Nanobody design against Gp90

The surface of Gp90 covered by this nanobody was made mostly of loops, flanked by strands. One loop presented a tryptophan next to two glycines, and a neighbouring histidine–glycine turn offered backbone groups for hydrogen bonding.

Target sequence: MRKIEQQMNAALANSKNWQSGNTSVHFNEENNTSIVRLHGNKIAVLGEDFLEIFDGGWQTTTTKSRLNAIINRFCNGVTDGVFQKNYEWFVRDNNVTKEFTNGYIFA

Starting nanobody: EVQLVESGGGLVQPGRSLTLSCAASGFTFSDYSMGWYRQAPGKQRELVAAIYETIPDYADSVKGRFTISRDNAKNSIYLQMNSLRPEDTALYYCAAVEVGSGDERYWGQGTQVTVSS

Predicted structure:
């Protein structure tokens, strides 16, 4: 796991605002959610009992790496993830594979 | 109204080069990240390259061969495609995403690139 992703996950786990390079975390106390942004674009919303994911507009290797770091930390990295097959993005959720859609929720 | 107009596609021989252009209008260009997707027949659109302000990001299949660039004065992006291969044959789409958004991509009409002998 990349150092920036370790720092991102620490900020998420501690409900703190954080930014380094192209990645940021903003915690909203009103609804107890954190928003993760990559290059300013939203890629994840983490709540107390859910994770909502987005590609931020650009399905890059960097975006996939950030999402999988979050999923590995806050979901089940053995059964859950984002992966690419034949140029298409997919979500794995409790070992069930689905096409990737923006706004997909792990709950 | 957001408009993205691609140009520069065509039929080329393998190993040759093309430059694609995308002219944008209807929005504040500096508020958007820009990029290129492509779609071969029977496949979904796949990322080719993105450029946020000055920082590009590329799909592994095109690294070292393609270069994305951005000219804010002309509200345009460009894709320089070198060492073209038959597998680069696709409809190439310009795309724009407002900085801060997570899910809203605007698309151009596409410009066809065909790499064949």
């Amino acid at each position: 796991m990349r150092k920036i992703e370790q720092q991102m996950n620490a900020a998420l786990a501690n409900s703190k605002n954080w930014q380094s390079g192209n990645t940021s975390v903003h915690f909203n106390e009103e609804n107890n959610t954190s928003i993760v942004r990559l290059h300013g674009n939203k890629i994840a919303v983490l709540g107390e009992d859910f994770l909502e994911i987005f590609d931020g507009g650009w399905q890059t290797t960097t975006t996939k790496s950030r999402l999988n770091a979050i999923i590995n930390r806050f979901c089940n990295g053995v059964t859950d993830g984002v992966f690419q097959k034949n140029y298409e993005w997919f979500v794995r959720d409790n070992n069930v594979t689905k096409e990737f859609t923006n706004g997909y929720i792990f709950a | 109204e957001v408009q993205l107009v691609e140009s520069g596609g065509g039929l080329v021989q393998p190993g040759r080069s093309l430059t694609l252009s995308c002219a944008a209008s209807g929005f504040t260009f500096s508020d958007y990240s820009m990029g290129w997707y492509r779609q071969a027949p029977g496949k979904q659109r796949e990322l080719v390259a993105a450029i946020y302000e000055t920082i590009p990001d590329y799909a592994d299949s095109v690294k070292g061969r393609f270069t994305i660039s951005r000219d804010n004065a002309k509200n345009s992006i460009y894709l320089q495609m070198n060492s073209l291969r038959p597998e680069d044959t696709a409809l190439y789409y310009c795309a724009a995403v407002e900085v801060g958004s997570g899910d809203e991509r605007y698309w151009g009409q596409g410009t066809q690139v065909t790499v064949s002998s």

All structures were computed, and every verdict on binding was a prediction from a modelled interface, not a measurement. Residues are numbered sequentially along each chain, not by an antibody scheme. At the start, the binder's framework and its three binding loops (CDR1, CDR2 and CDR3) gathered around target Trp58, while CDR3 also ran along target Gly40 to Lys42. Each variant was built on the running best and compared with it.

1. Gly35→Val in CDR1 and Ser101→Pro in CDR3 were together predicted to weaken binding greatly. Gly35 had grazed target Trp58, and Ser101 had made a backbone hydrogen bond with target Lys42. The variant had no reliable bound structure. Valine may have crowded the tryptophan, or proline, which lacks a backbone NH, may have disrupted the pairing.

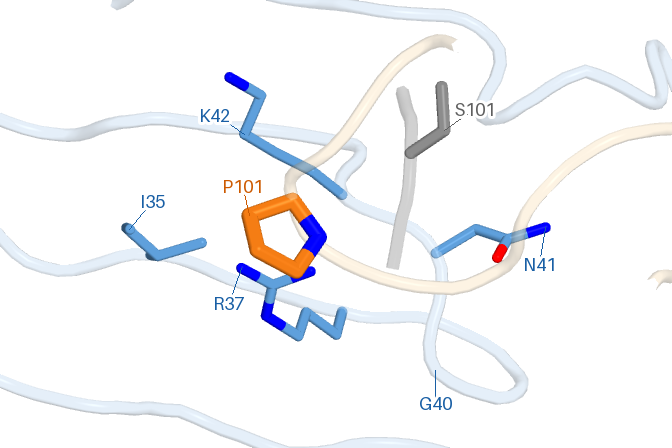
Ser101→Pro, laid onto the earlier pose near target Asn41 and Lys42, with the old side chain gray, the new one orange and target residues blue. In every panel, a dashed line is a polar contact in that particular model; the text follows the consensus of the predictions, so the two can differ.

2. Glu98→Met in CDR3 was expected to leave affinity about unchanged. Both side chains only brushed target Asn41, suggesting that charge mattered little at this position. The starting design remained the running best.

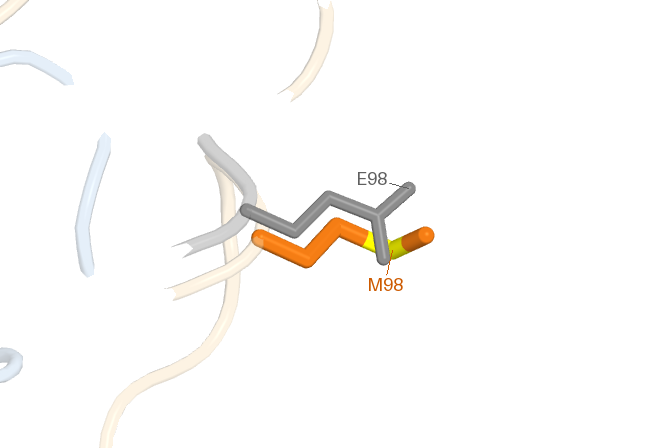
Glu98→Met, with no target residue close enough to draw.

3. Pairing Val99→Ile with Gly100→Asp in CDR3 was expected to reduce affinity sharply. Val99 had rested against target Gly40, while the Gly100 backbone had hydrogen-bonded to target Arg37, Gly40 and Asn41. No dependable pose emerged. Glycine allows backbone shapes that other residues disfavor and may have suited this loop, although the two swaps were not separated.

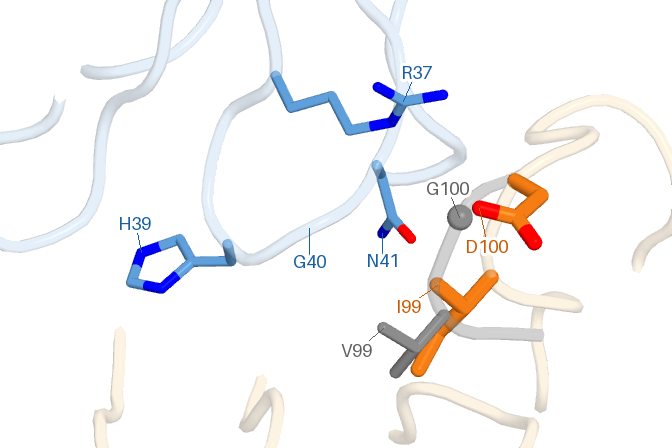
Val99→Ile and Gly100→Asp beside target Arg37, Gly40 and Asn41.

4. Ser33→Gly in CDR1 was predicted to weaken binding severely. The serine had both packed against and hydrogen-bonded to target Trp58, and without it the binder could not be placed confidently. As this was a lone swap, the small polar side chain probably helped hold the tryptophan, though glycine may also have loosened the binder's backbone.

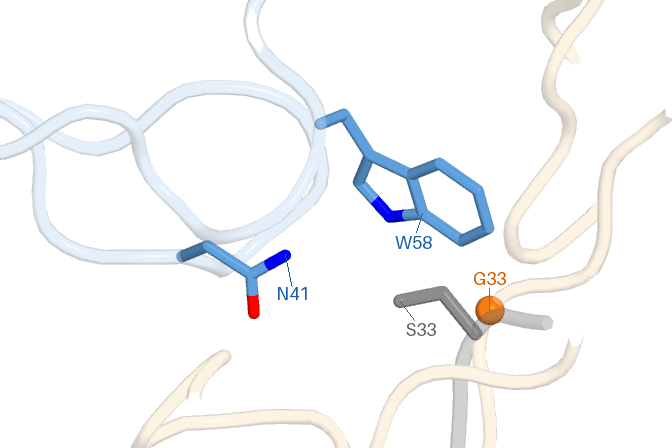
Ser33→Gly near target Asn41 and Trp58.

5. With Tyr52→Gln in CDR2, binding was predicted to weaken greatly. The tyrosine had lain against target His39 and Trp58, and the variant's position was left uncertain. A flexible, polar glutamine presumably could not replace a broad aromatic face next to those rings.

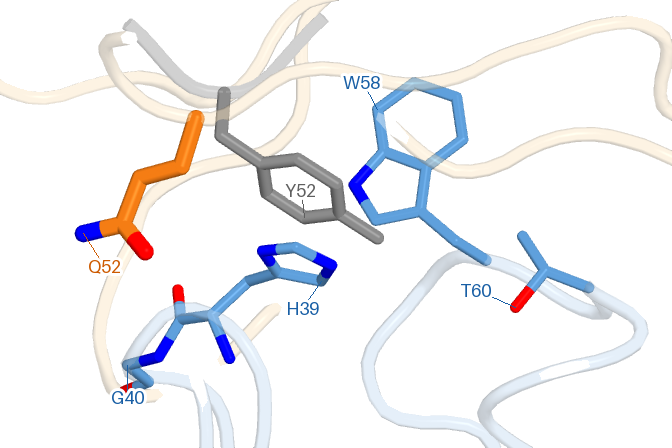
Tyr52→Gln beside target His39 and Trp58.

6. The CDR3 swaps Val97→Ile and Gly100→Thr were expected to reduce affinity steeply. Val97 had fitted against target Gly57 and Trp58, and Gly100 had supplied backbone bonds around target Gly40. No convincing complex resulted. Isoleucine's extra carbon or threonine's branching could each have disturbed a close fit.

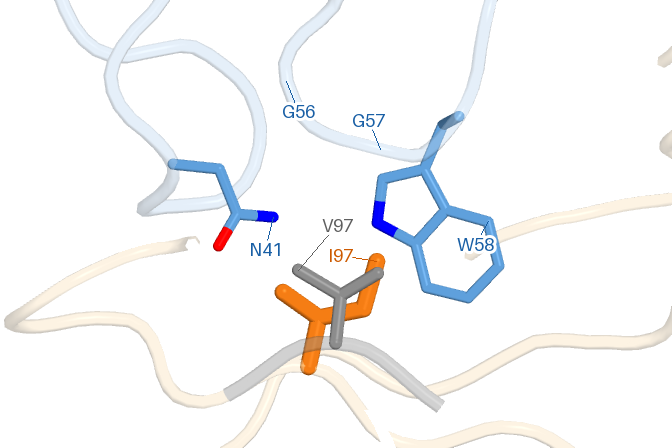
Val97→Ile next to target Gly57 and Trp58.

7. Tyr52→Asn combined with Val97→Met was predicted to weaken binding greatly. Both original residues had touched target Trp58, and the variant lacked a trustworthy pose. Losing the ring may have been enough, as variant 5 suggested, so the effect of the longer methionine remained unknown.

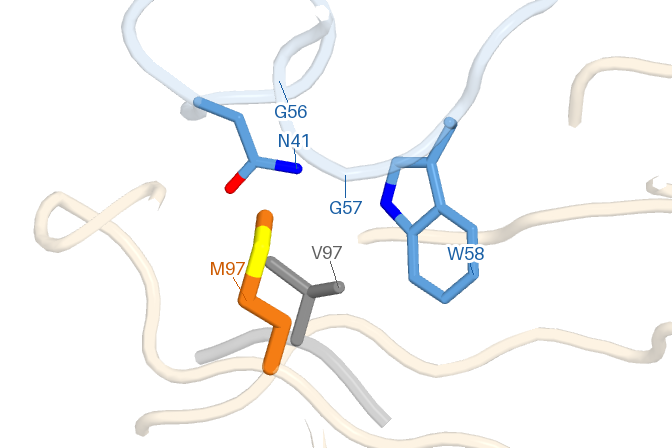
Val97→Met near target Gly56, Gly57 and Trp58.

8. Ile55→Ser in CDR2 and Asp103→Ser in CDR3 were together expected to enhance affinity. Position 55 had no lasting target contact before or after. Asp103 had only skimmed target Phe54 and Asn102, whereas Ser103 sat against target Gly56 and hydrogen-bonded to its backbone. A small, neutral hydroxyl plausibly suited this spot, next to the acidic target Asp55, better than a carboxylate. Both swaps entered the running best.

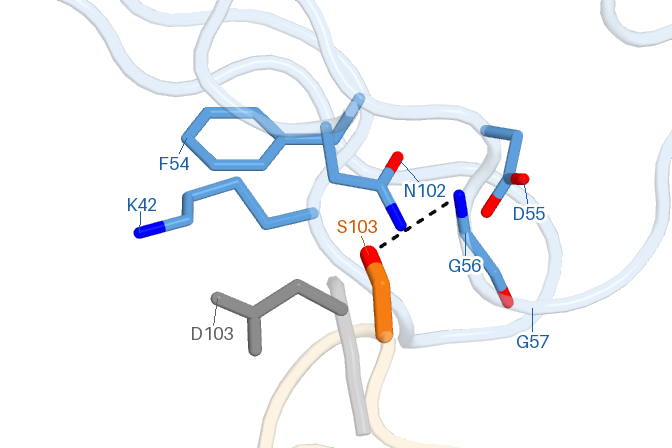
Asp103→Ser among target Phe54, Asp55, Gly56 and Asn102.

9. Ser103→Asn with Arg105→Tyr, both in CDR3, was predicted to weaken binding severely. Ser103 had bonded to target Gly56, while Arg105 had formed a salt bridge with target Asp55 and a hydrogen bond to the target Gly57 backbone. The new contacts could not be established. Tyrosine cannot supply the positive charge, a likely cost, though asparagine may have contributed.

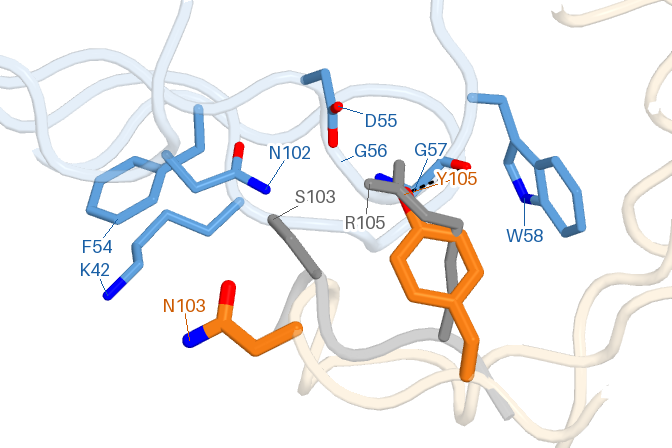
Ser103→Asn and Arg105→Tyr beside target Asp55, Gly56 and Gly57.

10. The CDR3 pair Ala95→Leu and Ser103→Tyr was expected to reduce affinity. Leucine, like alanine, touched target Trp58, while Tyr103 gave up the bond to target Gly56 and leaned on target Lys42 and Phe54. Binder Gly100 gained a backbone bond to target Arg37, but hydrogen bonds from binder Asp57 to target Thr60 and Thr62, and from binder Arg105 to target Gly57, disappeared. The added bulk may have shifted the binder, trading polar contacts for less useful packing.

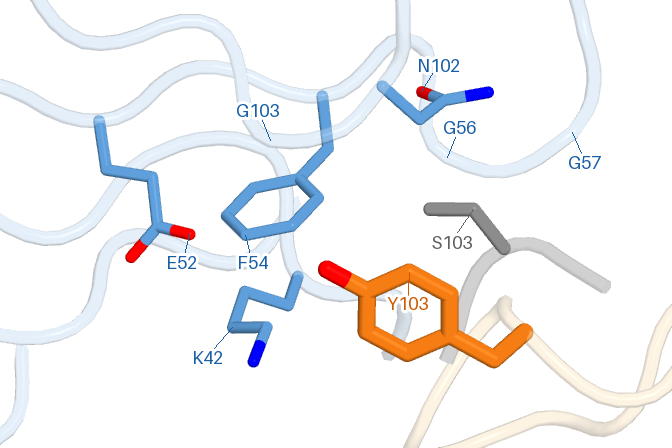
Ser103→Tyr near target Lys42, Phe54 and Gly56.

11. After Met34→Val and Gly35→Trp in CDR1, binding was predicted to weaken greatly. Both original residues had lain just within reach of target Trp58, and no reliable pose was found. Together with variant 1, this suggested little room at position 35, although neither variant changed it alone.

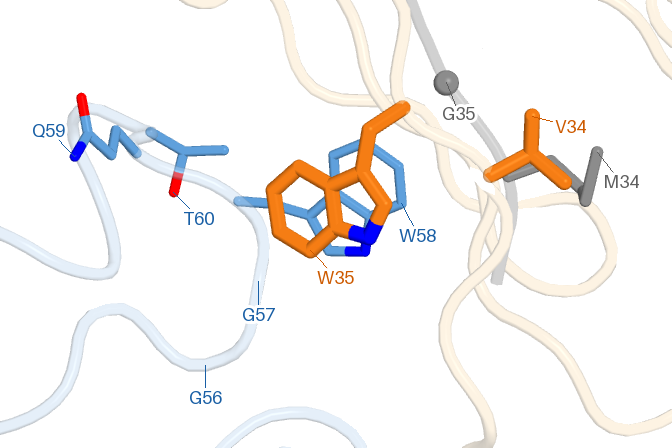
Met34→Val and Gly35→Trp, laid onto the earlier pose near target Gly57, Trp58 and Gln59.

12. Tyr52→Phe plus Val97→Ile was expected to reduce affinity sharply. The original pair had flanked target Trp58, and even these conservative swaps left the binder without a credible placement. Either the tyrosine hydroxyl mattered in a way the contacts did not reveal, or isoleucine was too large, which would also fit variant 6.

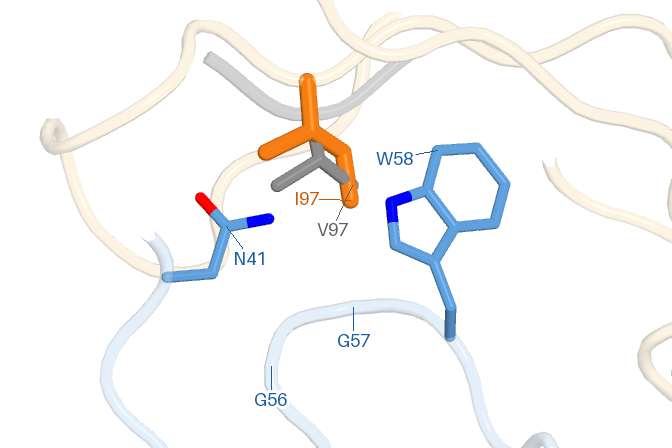
Val97→Ile beside target Asn41, Gly57 and Trp58.

13. Pro56→Ala in CDR2 was predicted to strengthen binding. Neither residue made a persistent target contact, and the neighbouring binder Asp57 lost its hydrogen bonds to target Thr60 and Thr62. The contacts therefore did not explain the gain, though removing proline's ring may have let the loop relax. Ala56 was carried forward.

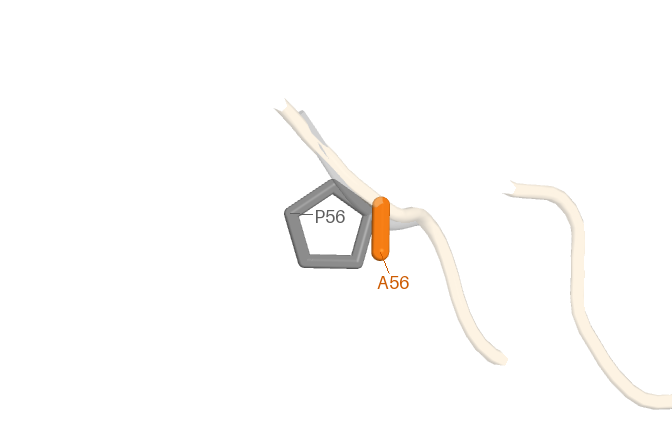
Pro56→Ala, with no target residue near enough to show.

14. Asp57→Asn in CDR2 was expected to reduce affinity greatly. The aspartate had rested on target Thr60, and its replacement gave no dependable complex. Asparagine is nearly the same size, so the carboxylate's charge or hydrogen-bonding pattern probably mattered, even though no salt bridge to the target had been seen.

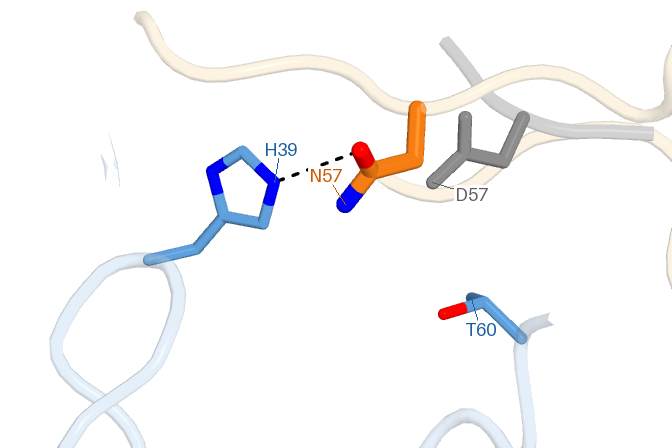
Asp57→Asn near target His39 and Thr60.

15. Ser103→Asp, a return to the starting residue, was predicted to weaken binding. The hydrogen bond and packing with target Gly56 vanished, and aspartate found no stable partner on the target. This isolated one half of variant 8 and supported a benefit from Ser103, which stayed in the running best.

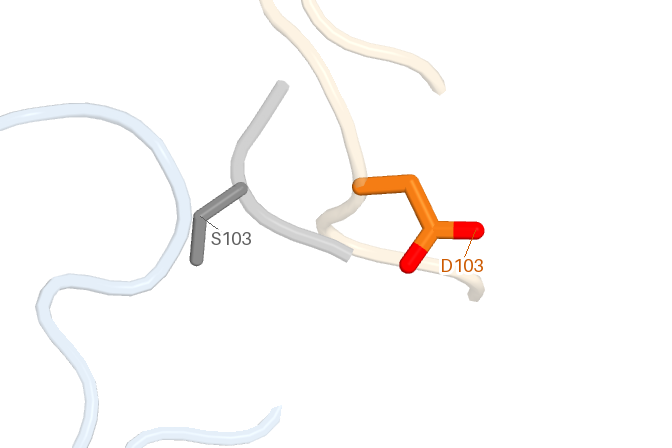
Ser103→Asp, with the old binder laid onto the new pose and no target residue close enough to draw.

16. Asp31→Ser in CDR1 and Val99→Asn in CDR3 were jointly expected to enhance affinity. Position 31 had no consistent target contact in either form, and position 99 exchanged packing against target Gly40 for a light touch on target Asn41. Nearby, binder Ser101 and Gly102 gained backbone-to-backbone bonds with target Lys42 and Gly56, respectively, and binder Ser103 moved its packing from target Gly56 to Asn102. CDR3 may have settled more snugly, but neither swap could be credited alone. Both joined the running best.

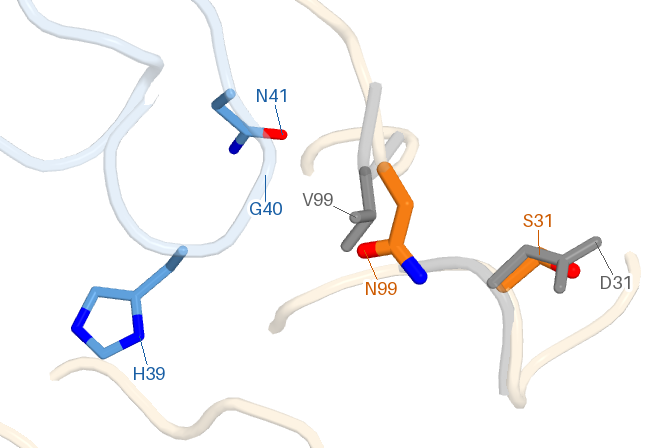
Asp31→Ser and Val99→Asn with target His39, Gly40 and Asn41.

17. The CDR2 swaps Ala50→Glu and Tyr52→Trp were predicted to weaken binding severely. Ala50 and Tyr52 had both lined the space around target Trp58, and the variant could not be positioned reliably. Burying a charge beside the tryptophan, or forcing in a larger ring, could account for this.

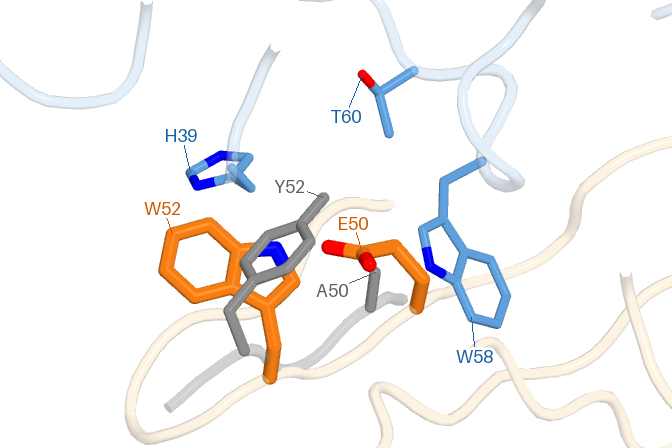
Ala50→Glu and Tyr52→Trp beside target His39, Trp58 and Thr60.

18. Val97→Ile together with Gly102→Ser in CDR3 was expected to reduce affinity steeply. Val97 had contacted target Gly57 and Trp58, and Gly102 had paired with the target Gly56 backbone. The bound structure was uncertain. Isoleucine at 97 again came under suspicion, though serine might also have restricted a turn that needed glycine.

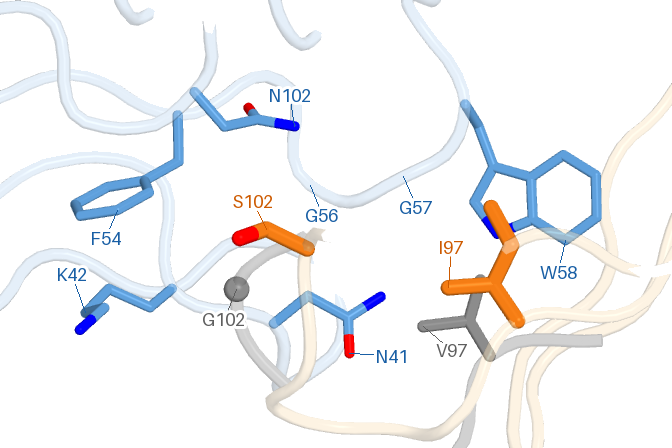
Val97→Ile and Gly102→Ser near target Gly56, Gly57 and Trp58.

19. Glu98→Leu with Gly100→Tyr was predicted to weaken binding greatly. Leu98 brushed target Asn41 as glutamate had. Tyr100 kept the backbone bonds to target Arg37 and Asn41 and added packing and a backbone bond with target Gly40, while binder Gln44 lost its hydrogen bond to target Glu99. These changes did not readily explain so large a drop, and they showed that extra local contacts need not improve a design.

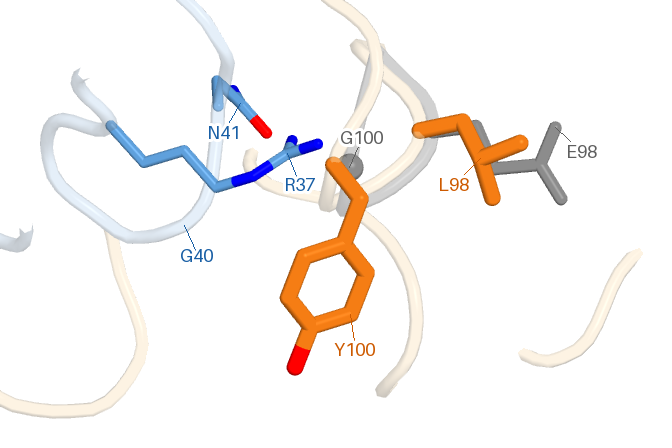
Glu98→Leu and Gly100→Tyr beside target Arg37, Gly40 and Asn41.

The overall best was variant 16, carrying Asp31→Ser, Ile55→Ser, Pro56→Ala, Val99→Asn and Asp103→Ser. It was predicted to bind far more strongly than the starting design, with moderate confidence in its modelled interface.

Final nanobody: EVQLVESGGGLVQPGRSLTLSCAASGFTFSSYSMGWYRQAPGKQRELVAAIYETSADYADSVKGRFTISRDNAKNSIYLQMNSLRPEDTALYYCAAVENGSGSERYWGQGTQVTVSS

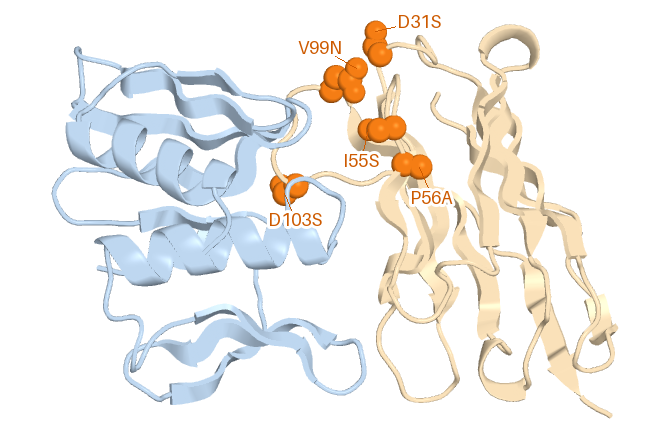
The whole final complex, with the target pale blue, the binder pale orange and side chains that differ from the start as orange spheres.

Above all, the predictions favored a close-fitting pocket for target Trp58. On the binder, this meant a small hydrogen-bonding serine at 33, tyrosine at 52, and compact residues at Gly35, Ala50, Ala95 and Val97, although the evidence for those compact residues came only from paired swaps. Framework Tyr37 and Leu47 completed the pocket, and framework Gln44 and Glu46 reached target Glu88 and Tyr87, but none of these was varied.

Around the pocket, the predictions favored a binder with aspartate at 57 against target Thr60, a positive Arg105 facing target Asp55, and a small, neutral serine at 103. They also favored keeping Gly100, Ser101 and Gly102, whose backbone bonded to the target, while alanine was preferred over proline at 56, outside direct contact. The changes to avoid, on this computed evidence, were adding bulk or charge around the target tryptophan, stripping away the side chains that held it, removing the binder's charges at 57 or 105, and enlarging or stiffening the glycine-rich tip of CDR3.